Target, the hydrogenase maturation factor HypA: MHELGIVFSVADKVLEIARDNDLTEIVAITMQIGEISSVIPDYLKKCFPAAVERSPLFAHTELKIEILPARYLCHSCGESFSLEQFKESGGCPACGEQDFLELLTGRECFIKNIEAY

Starting binder, a nanobody (VHH): EVQLVESGGGVVQPGGSLRLSCAASGFSISDHTLYWYRQAAGIERELIARILPDGDTYYVDSVKGRFTISRDNSENTMYLQMNSLRAEDTGLYYCAAEKIVDPFGIAIKYWGQGTLVTVSS

Co-folded model of the target and the binder:
């Protein structure tokens, strides 16, 4: 399961950080997930309790998710635009370009921070 | 053991002053960004002031000019001087310390347990 594999990777990384920083209680983990990533936030939250298989440290940990918007850059005209604008226009909303677009953000899947007491 | 402990809260009349302290143990604050948050009843905890390791400060508009955040790295303690207190300043005040601990930018944020400030006549 893609989301379950992410949960175990996150748990392993957080345990490394917890060991290195002598953390004994982890209140929350915040992840940044791009809106066009392949990660489904609701599934990730549903899978997260499995993290206790790596350590009981996660028994009461809240997984928080921040959704990051997709932003595109048109290399033909320099316009930047959102996923919604891309969907409405089928390309760059300013000039119509469809091929020379760069995705600046929107595929993130990162740990942003770990909260401890 | 890592710990942040707030103190200095209490009951004060409008227009009064309080000084909050946040003492850290188990780590040095010298390389941490330090924050004060407050939480009024029924609302989410909100940032009110921040001080960077280099001493640079930020305040939300509602406290600017009345509150002063400071740090004393040698005492491993942060302070919040609150002047000209108002009823809307009533709430639970939390300190927090944050440091990036990973080359990819992952941060650890530690929270204190809070100290209560009540501004009432």
């Amino acid at each position: 399961m893609h989301e379950l594999g992410i949960v175990f990777s996150v748990a392993d990384k957080v345990l490394e950080i917890a060991r290195d920083n002598d953390l004994t209680e982890i209140v929350a983990i915040t992840m940044q997930i791009g809106e066009i990533s392949s990660v489904i936030p609701d599934y990730l939250k549903k899978c997260f309790p499995a993290a206790v298989e790596r350590s009981p440290l996660f028994a009461h940990t809240e997984l928080k998710i921040e959704i990051l918007p997709a932003r595109y850059l048109c290399h033909s005209c320099g316009e930047s635009f959102s996923l919604e604008q891309f969907k409405e226009s089928g390309g760059c909303p300013a000039c119509g370009e469809q091929d020379f677009l760069e995705l600046l953000t929107g595929r993130e899947c990162f740990i942003k921070n770990i909260e401890a007491y | 053991e890592v710990q942040l402990v707030e103190s200095g809260g209490g009951v004060v009349q409008p227009g009064g002053s309080l000084r909050l302290s946040c003492a850290a143990s188990g780590f040095s604050i010298s390389d941490h960004t330090l924050y004060w948050y407050r939480q009024a009843a029924g609302i989410e905890r909100e940032l009110i002031a921040r001080i960077l390791p280099d001493g640079d400060t930020y305040y939300v508009d509602s406290v600017k000019g009345r509150f002063t955040i400071s740090r004393d790295n040698s005492e491993n303690t942060m302070y919040l001087q609150m002047n000209s207190l108002r009823a809307e300043d009533t709430g639970l005040y939390y300190c927090a310390a944050e440091k990036i601990v990973d080359p990819f930018g992952i941060a650890i944020k530690y929270w204190g347990q809070g100290t209560l400030v009540t501004v009432s006549s």

The site on HypA comprises a helix carrying Lys13, Ile17 and Asn21, the loop from Asp22 to Thr24, and a strand from Ile111 to Ala116 followed by Tyr117. Numbering is sequential along each chain, with no antibody scheme. All structures and outcomes here are computed predictions, and none has been tested experimentally.

In the starting design, the binder's CDR3 loop runs alongside the target strand. Binder Ala107, Lys109 and the framework residue Trp111 pair backbone to backbone with target Lys112, Ile114 and Ala116. Binder Ile106 and Ile108 rest against the helix, Tyr110 lies on target Leu23 and Ala116, and Asp102 forms a salt bridge with target Lys13. Each variant is made from, and compared with, the best design so far, called the reference.

Variant 1, with arginine in place of Lys99 and threonine in place of Ala107, ranks better than the start. Lys99 has no steady partner, whereas Arg99 hydrogen bonds to target Asn21, plausibly helped by its long reach and guanidinium group. Thr107 keeps the backbone pairing with target Lys112 and Ile114, and its branched side chain generally suits a strand. Either mutation could account for the gain, and both pass into the new reference.

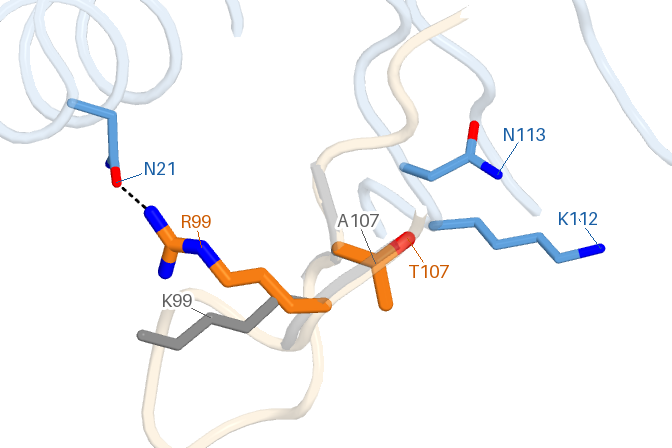
Arginine in place of Lys99 and threonine in place of Ala107, with old side chains gray, new ones orange, and target Asn21, Lys112 and Asn113 blue. Dashes in these pictures mark polar contacts in a single prediction; the text goes by what most predictions agree on, which may be fewer bonds.

Variant 2 has tyrosine in place of Asp102 and phenylalanine in place of Ile106, and is predicted to bind far worse. In the reference, Asp102 pairs with target Lys13 and Ile106 sits against target Ile17 and Ile111. The variant cannot be placed reliably on the target, so lost charge and added bulk are only possible causes.

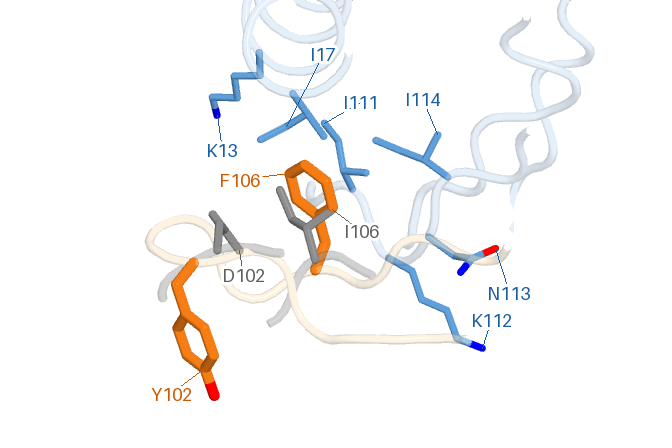
Tyrosine in place of Asp102 and phenylalanine in place of Ile106, with target Lys13, Ile17 and Ile111.

With leucine in place of Ile106 and proline in place of Thr107, variant 3 ranks far worse. No dependable binding geometry emerges. Proline lacks the amide hydrogen used in strand pairing, so it probably disrupts the backbone bonds to target Lys112 and Ile114, although leucine may also fit target Ile17 and Ile111 less well.

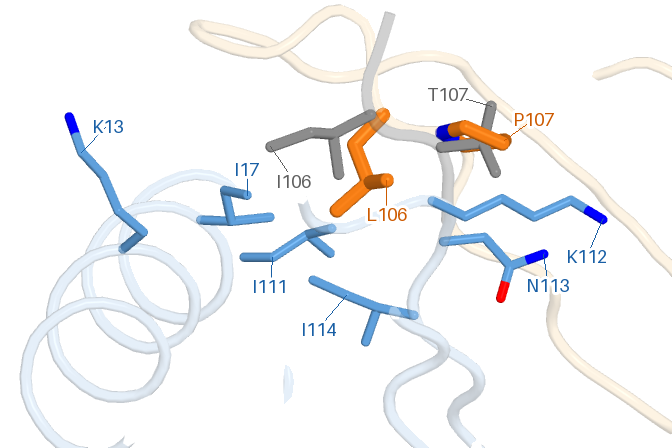
Leucine in place of Ile106 and proline in place of Thr107, with target Ile17, Ile111, Lys112 and Ile114.

Variant 4 puts valine in place of Ile108 and glutamate in place of Lys109, and is expected to be a weaker binder. Ile108 touches target Ile17, Asn21 and Leu23; the shorter valine loses the helix and meets Leu23 and Ile114. Glu109 keeps the backbone pairing but brings a negative charge close to target Glu115. Either could hurt. Elsewhere, binder Trp111 loses its packing against target Tyr117, and gains such as a hydrogen bond from binder Glu98 to target Asn113 apparently do not compensate.

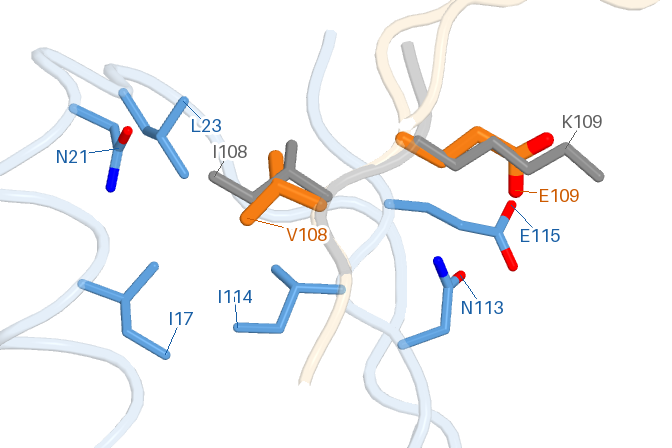
Valine in place of Ile108 and glutamate in place of Lys109, with target Ile17, Asn21, Leu23 and Glu115.

Variant 5, with leucine in place of Tyr110, is predicted to bind far better. Tyrosine touches target Leu23 and Ala116, while leucine keeps only Ala116. New hydrogen bonds appear further along the strand: binder Glu98 reaches target Asn113, and binder Thr107 bonds through its side chain to the backbone of target Lys112 and through its backbone to Asn113. The smaller side chain may let CDR3 settle more closely against the strand. This variant becomes the reference, carrying Arg99, Thr107 and Leu110.

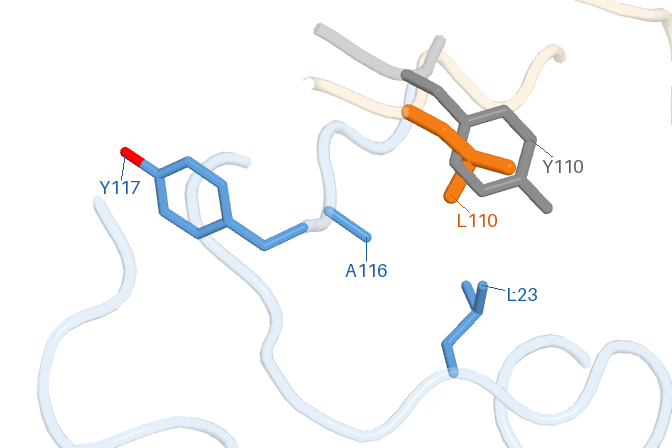
Leucine in place of Tyr110, with target Leu23, Ala116 and Tyr117.

Lysine in place of Arg99 leaves variant 6 ranking about the same. The hydrogen bond to target Asn21 gives way to a glancing contact, so that bond seems to matter little here. This suggests that Thr107 contributes more to variant 1, though the background now differs. The reference keeps Arg99.

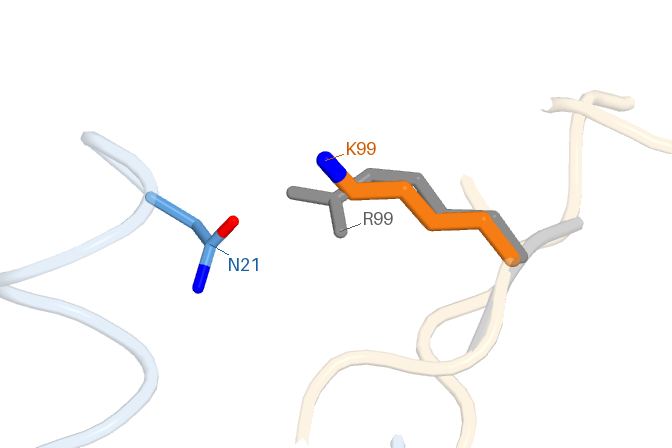
Lysine in place of Arg99, with target Asn21.

Variant 7 has aspartate in place of Leu110 and is expected to be a far weaker binder. Leucine rests on target Ala116, whereas the aspartate variant has no trustworthy placement. A carboxylate is costly to remove from water, and the nonpolar surface around target Ala116 and Leu23 probably offers little in return.

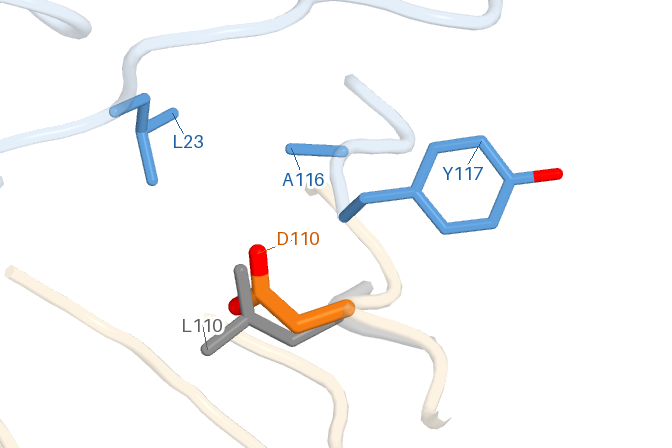
Aspartate in place of Leu110, overlaid on the reference pose, with target Leu23, Ala116 and Tyr117.

With glycine in place of Thr107, variant 8 ranks worse. The backbone pairing with target Lys112 and Ile114 survives, but the hydrogen bonds to target Asn113 and the side-chain bond to the Lys112 backbone disappear. Threonine therefore seems to add something beyond pairing, through its hydroxyl, its preference for an extended backbone, or both.

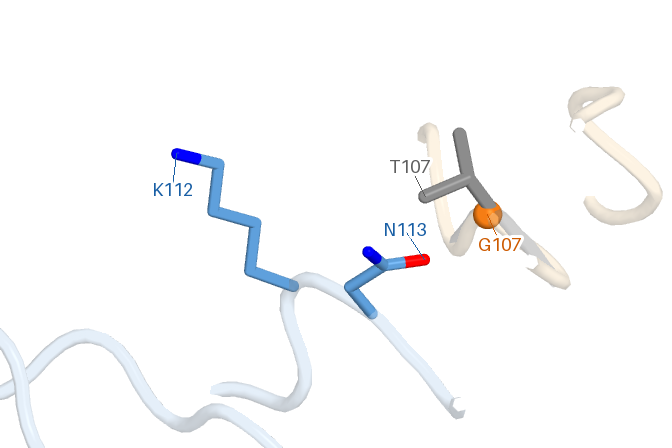
Glycine in place of Thr107, with target Lys112 and Asn113.

Variant 9 combines lysine in place of Val101 with alanine in place of Gly105, and is predicted to bind far worse. Val101 lies against target Ile17, while lysine finds no lasting contact; position 105 only grazes target Lys112 either way. Binder Ile106 gains contact with target Lys13, but hydrogen bonds from binder Glu98, Arg99 and Thr107 are lost. The loop may shift because a hydrophobic support is gone or because alanine restricts its backbone.

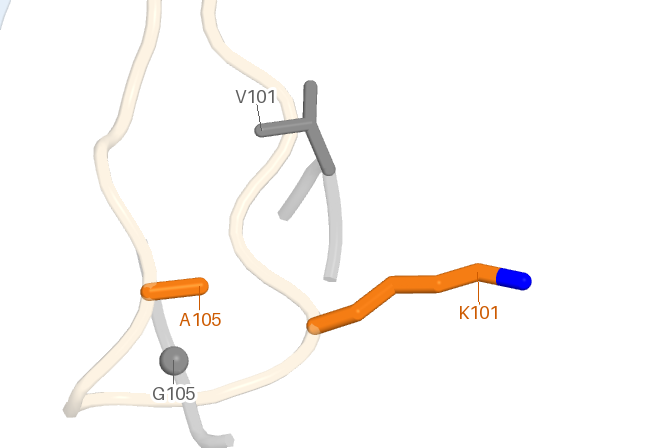
Lysine in place of Val101 and alanine in place of Gly105, with the reference binder overlaid on the variant's pose.

Variant 10, with tyrosine in place of Glu98, ranks far worse. Glutamate hydrogen bonds to target Asn113, and with tyrosine the binder's position becomes uncertain. Earlier references dock without that bond, so its loss is an incomplete explanation; the bulky ring may also be hard to accommodate.

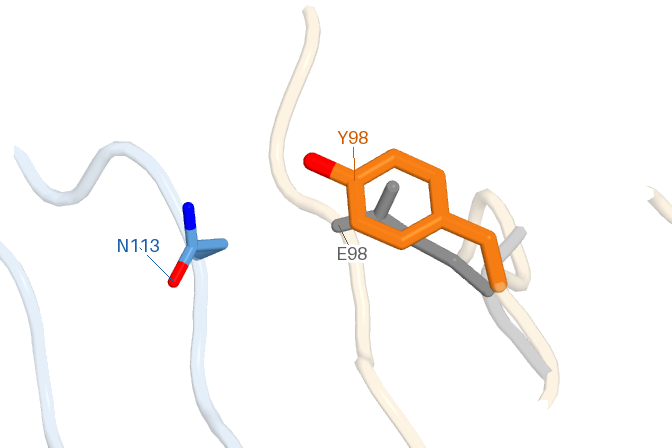
Tyrosine in place of Glu98, with target Asn113.

Phenylalanine in place of Asp102 and valine in place of Ile108 give variant 11, which is expected to be a weaker binder. Asp102 only brushes target Lys13 in this reference, and phenylalanine has no steady partner. Valine again keeps target Leu23 but loses Ile17 and Asn21. Binder Phe104 gains packing against target Glu16 and Ile17, while binder Glu98 and Thr107 lose hydrogen bonds to the strand. Valine may simply be too short, but it is never tested alone.

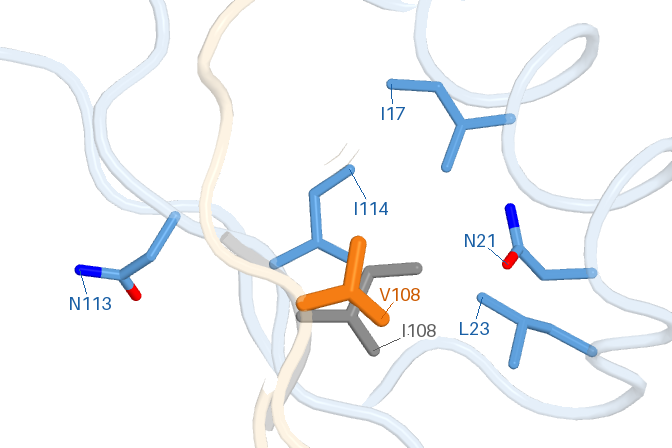
Valine in place of Ile108, with target Ile17, Asn21 and Leu23.

Variant 12 carries phenylalanine in place of Ile106 and asparagine in place of Lys109, and ranks far worse. In the reference, Ile106 nestles among target Ile17, Ile111 and Ile114, and Lys109 pairs with the backbone of target Ile114 and Ala116. The variant yields no reliable complex. The ring may crowd the hydrophobic patch, or asparagine may favor a strand less than lysine does.

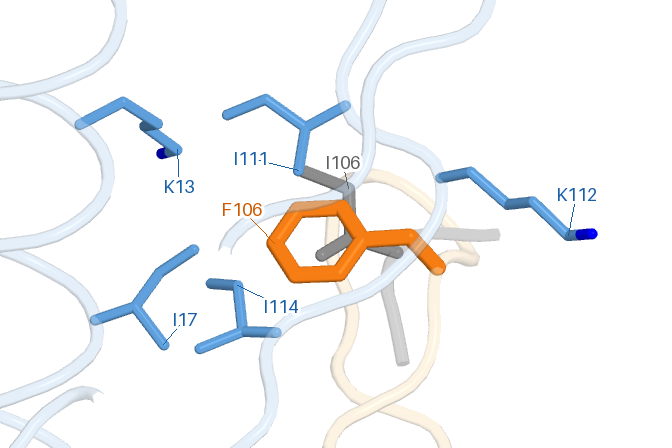
Phenylalanine in place of Ile106, with target Ile17, Ile111 and Ile114.

With glutamate in place of Asp102 and threonine in place of Ile108, variant 13 is predicted to bind far worse. Its placement is too uncertain to read contacts from. Glutamate preserves the charge near target Lys13, so the likelier cause is threonine, which brings a polar hydroxyl to where isoleucine meets target Ile17, Asn21 and Leu23, though the two effects cannot be separated.

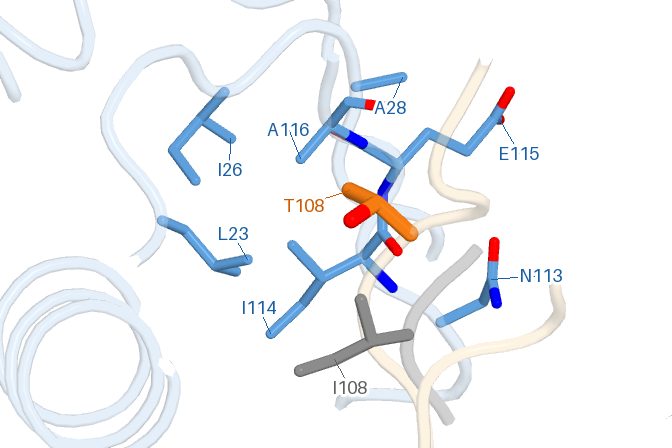
Threonine in place of Ile108, overlaid on the reference pose, with target Leu23, Ile114 and Ala116.

Variant 14 puts isoleucine in place of Thr107 and valine in place of Leu110, and is expected to be a far weaker binder. Ile107 keeps the backbone pairing and leans on target Asn113, but loses threonine's other hydrogen bonds. Val110 only skims target Leu23, Ala116 and Tyr117. Binder Glu98 also loses its bond to Asn113, and new contacts between binder Glu1 and target Thr24 do not appear to offset these losses.

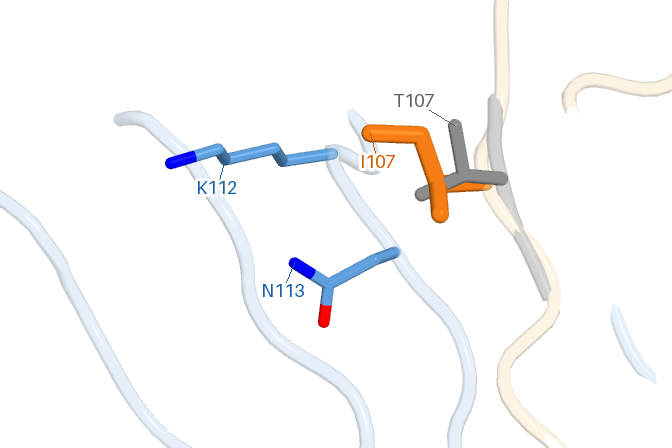
Isoleucine in place of Thr107, with target Lys112 and Asn113.

Variant 15, with tyrosine in place of Ile108, ranks far worse. Isoleucine fits against target Ile17, Asn21 and Leu23, whereas tyrosine leaves the binder without a convincing docked position. The space beside the end of the helix is probably too tight for a large, rigid ring.

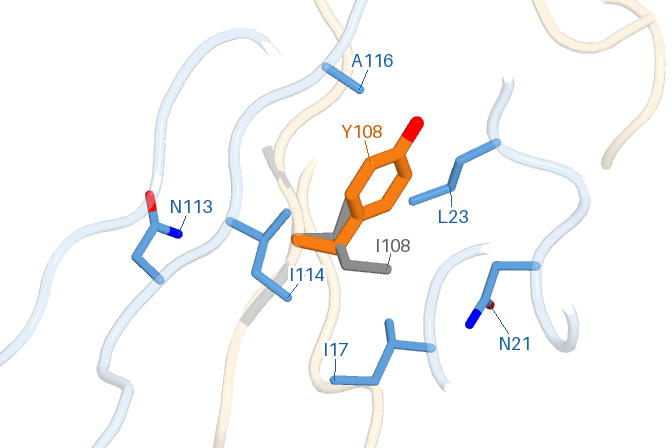
Tyrosine in place of Ile108, with target Ile17, Asn21 and Leu23.

With tyrosine in place of Ile106, variant 16 is predicted to bind worse. The ring retains isoleucine's contacts with target Ile17, Ile111 and Ile114 and adds Lys112. The contacts alone do not explain the drop; a compact aliphatic shape may match this patch better.

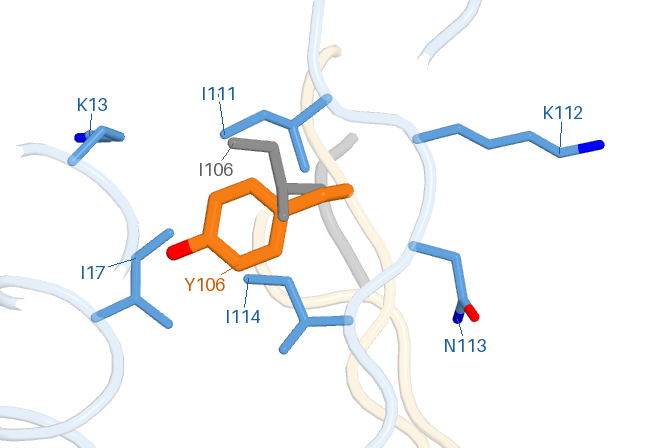
Tyrosine in place of Ile106, with target Ile17, Ile111, Lys112 and Ile114.

Variant 17 has isoleucine in place of Leu110 and ranks about level with the reference. Packing against target Ala116 loosens to light contact with Leu23, Ala116 and Tyr117, and the side chain of binder Thr107 loses its bond to the target Lys112 backbone. Neither interaction seems essential by itself. The reference keeps Leu110.

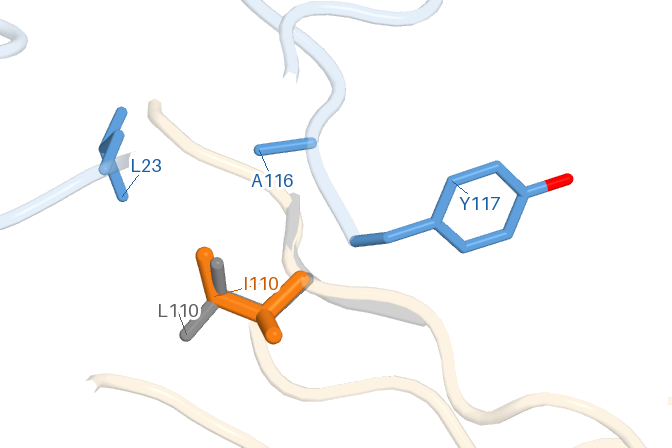
Isoleucine in place of Leu110, with target Leu23, Ala116 and Tyr117.

The best design overall is variant 5, with arginine in place of Lys99, threonine in place of Ala107 and leucine in place of Tyr110. It ranks far better than the start, and its interface is predicted with moderate confidence.

Final binder: EVQLVESGGGVVQPGGSLRLSCAASGFSISDHTLYWYRQAAGIERELIARILPDGDTYYVDSVKGRFTISRDNSENTMYLQMNSLRAEDTGLYYCAAERIVDPFGITIKLWGQGTLVTVSS

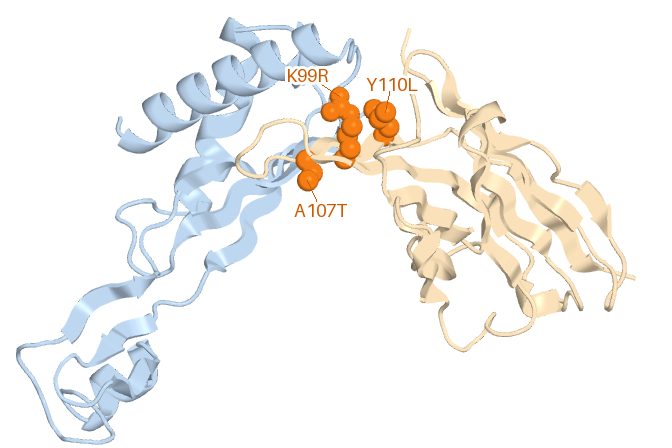
The whole final complex, with the target pale blue, the binder pale orange and side chains that differ from the start as orange spheres.

Against HypA, the predictions favor a binder that pairs with the target strand through the backbone of positions 107, 109 and 111. Threonine at 107 and glutamate at 98 add hydrogen bonds to target Asn113. Binder Trp111, which is never varied, also bonds to target Glu115 and rests on Tyr117. Toward the helix, the predictions favor isoleucine at binder positions 106 and 108, with Val101 alongside on target Ile17. Position 110 does best with a medium aliphatic side chain, leucine or isoleucine, and position 99 accepts arginine or lysine.

Single mutations argue against tyrosine at binder positions 98, 106, 108 and 110, aspartate at 110 and glycine at 107. With less certainty, paired mutations argue against proline or isoleucine at 107, phenylalanine at 106, a shorter or polar side chain at 108, lysine at 101, and a negative charge at 109 beside target Glu115.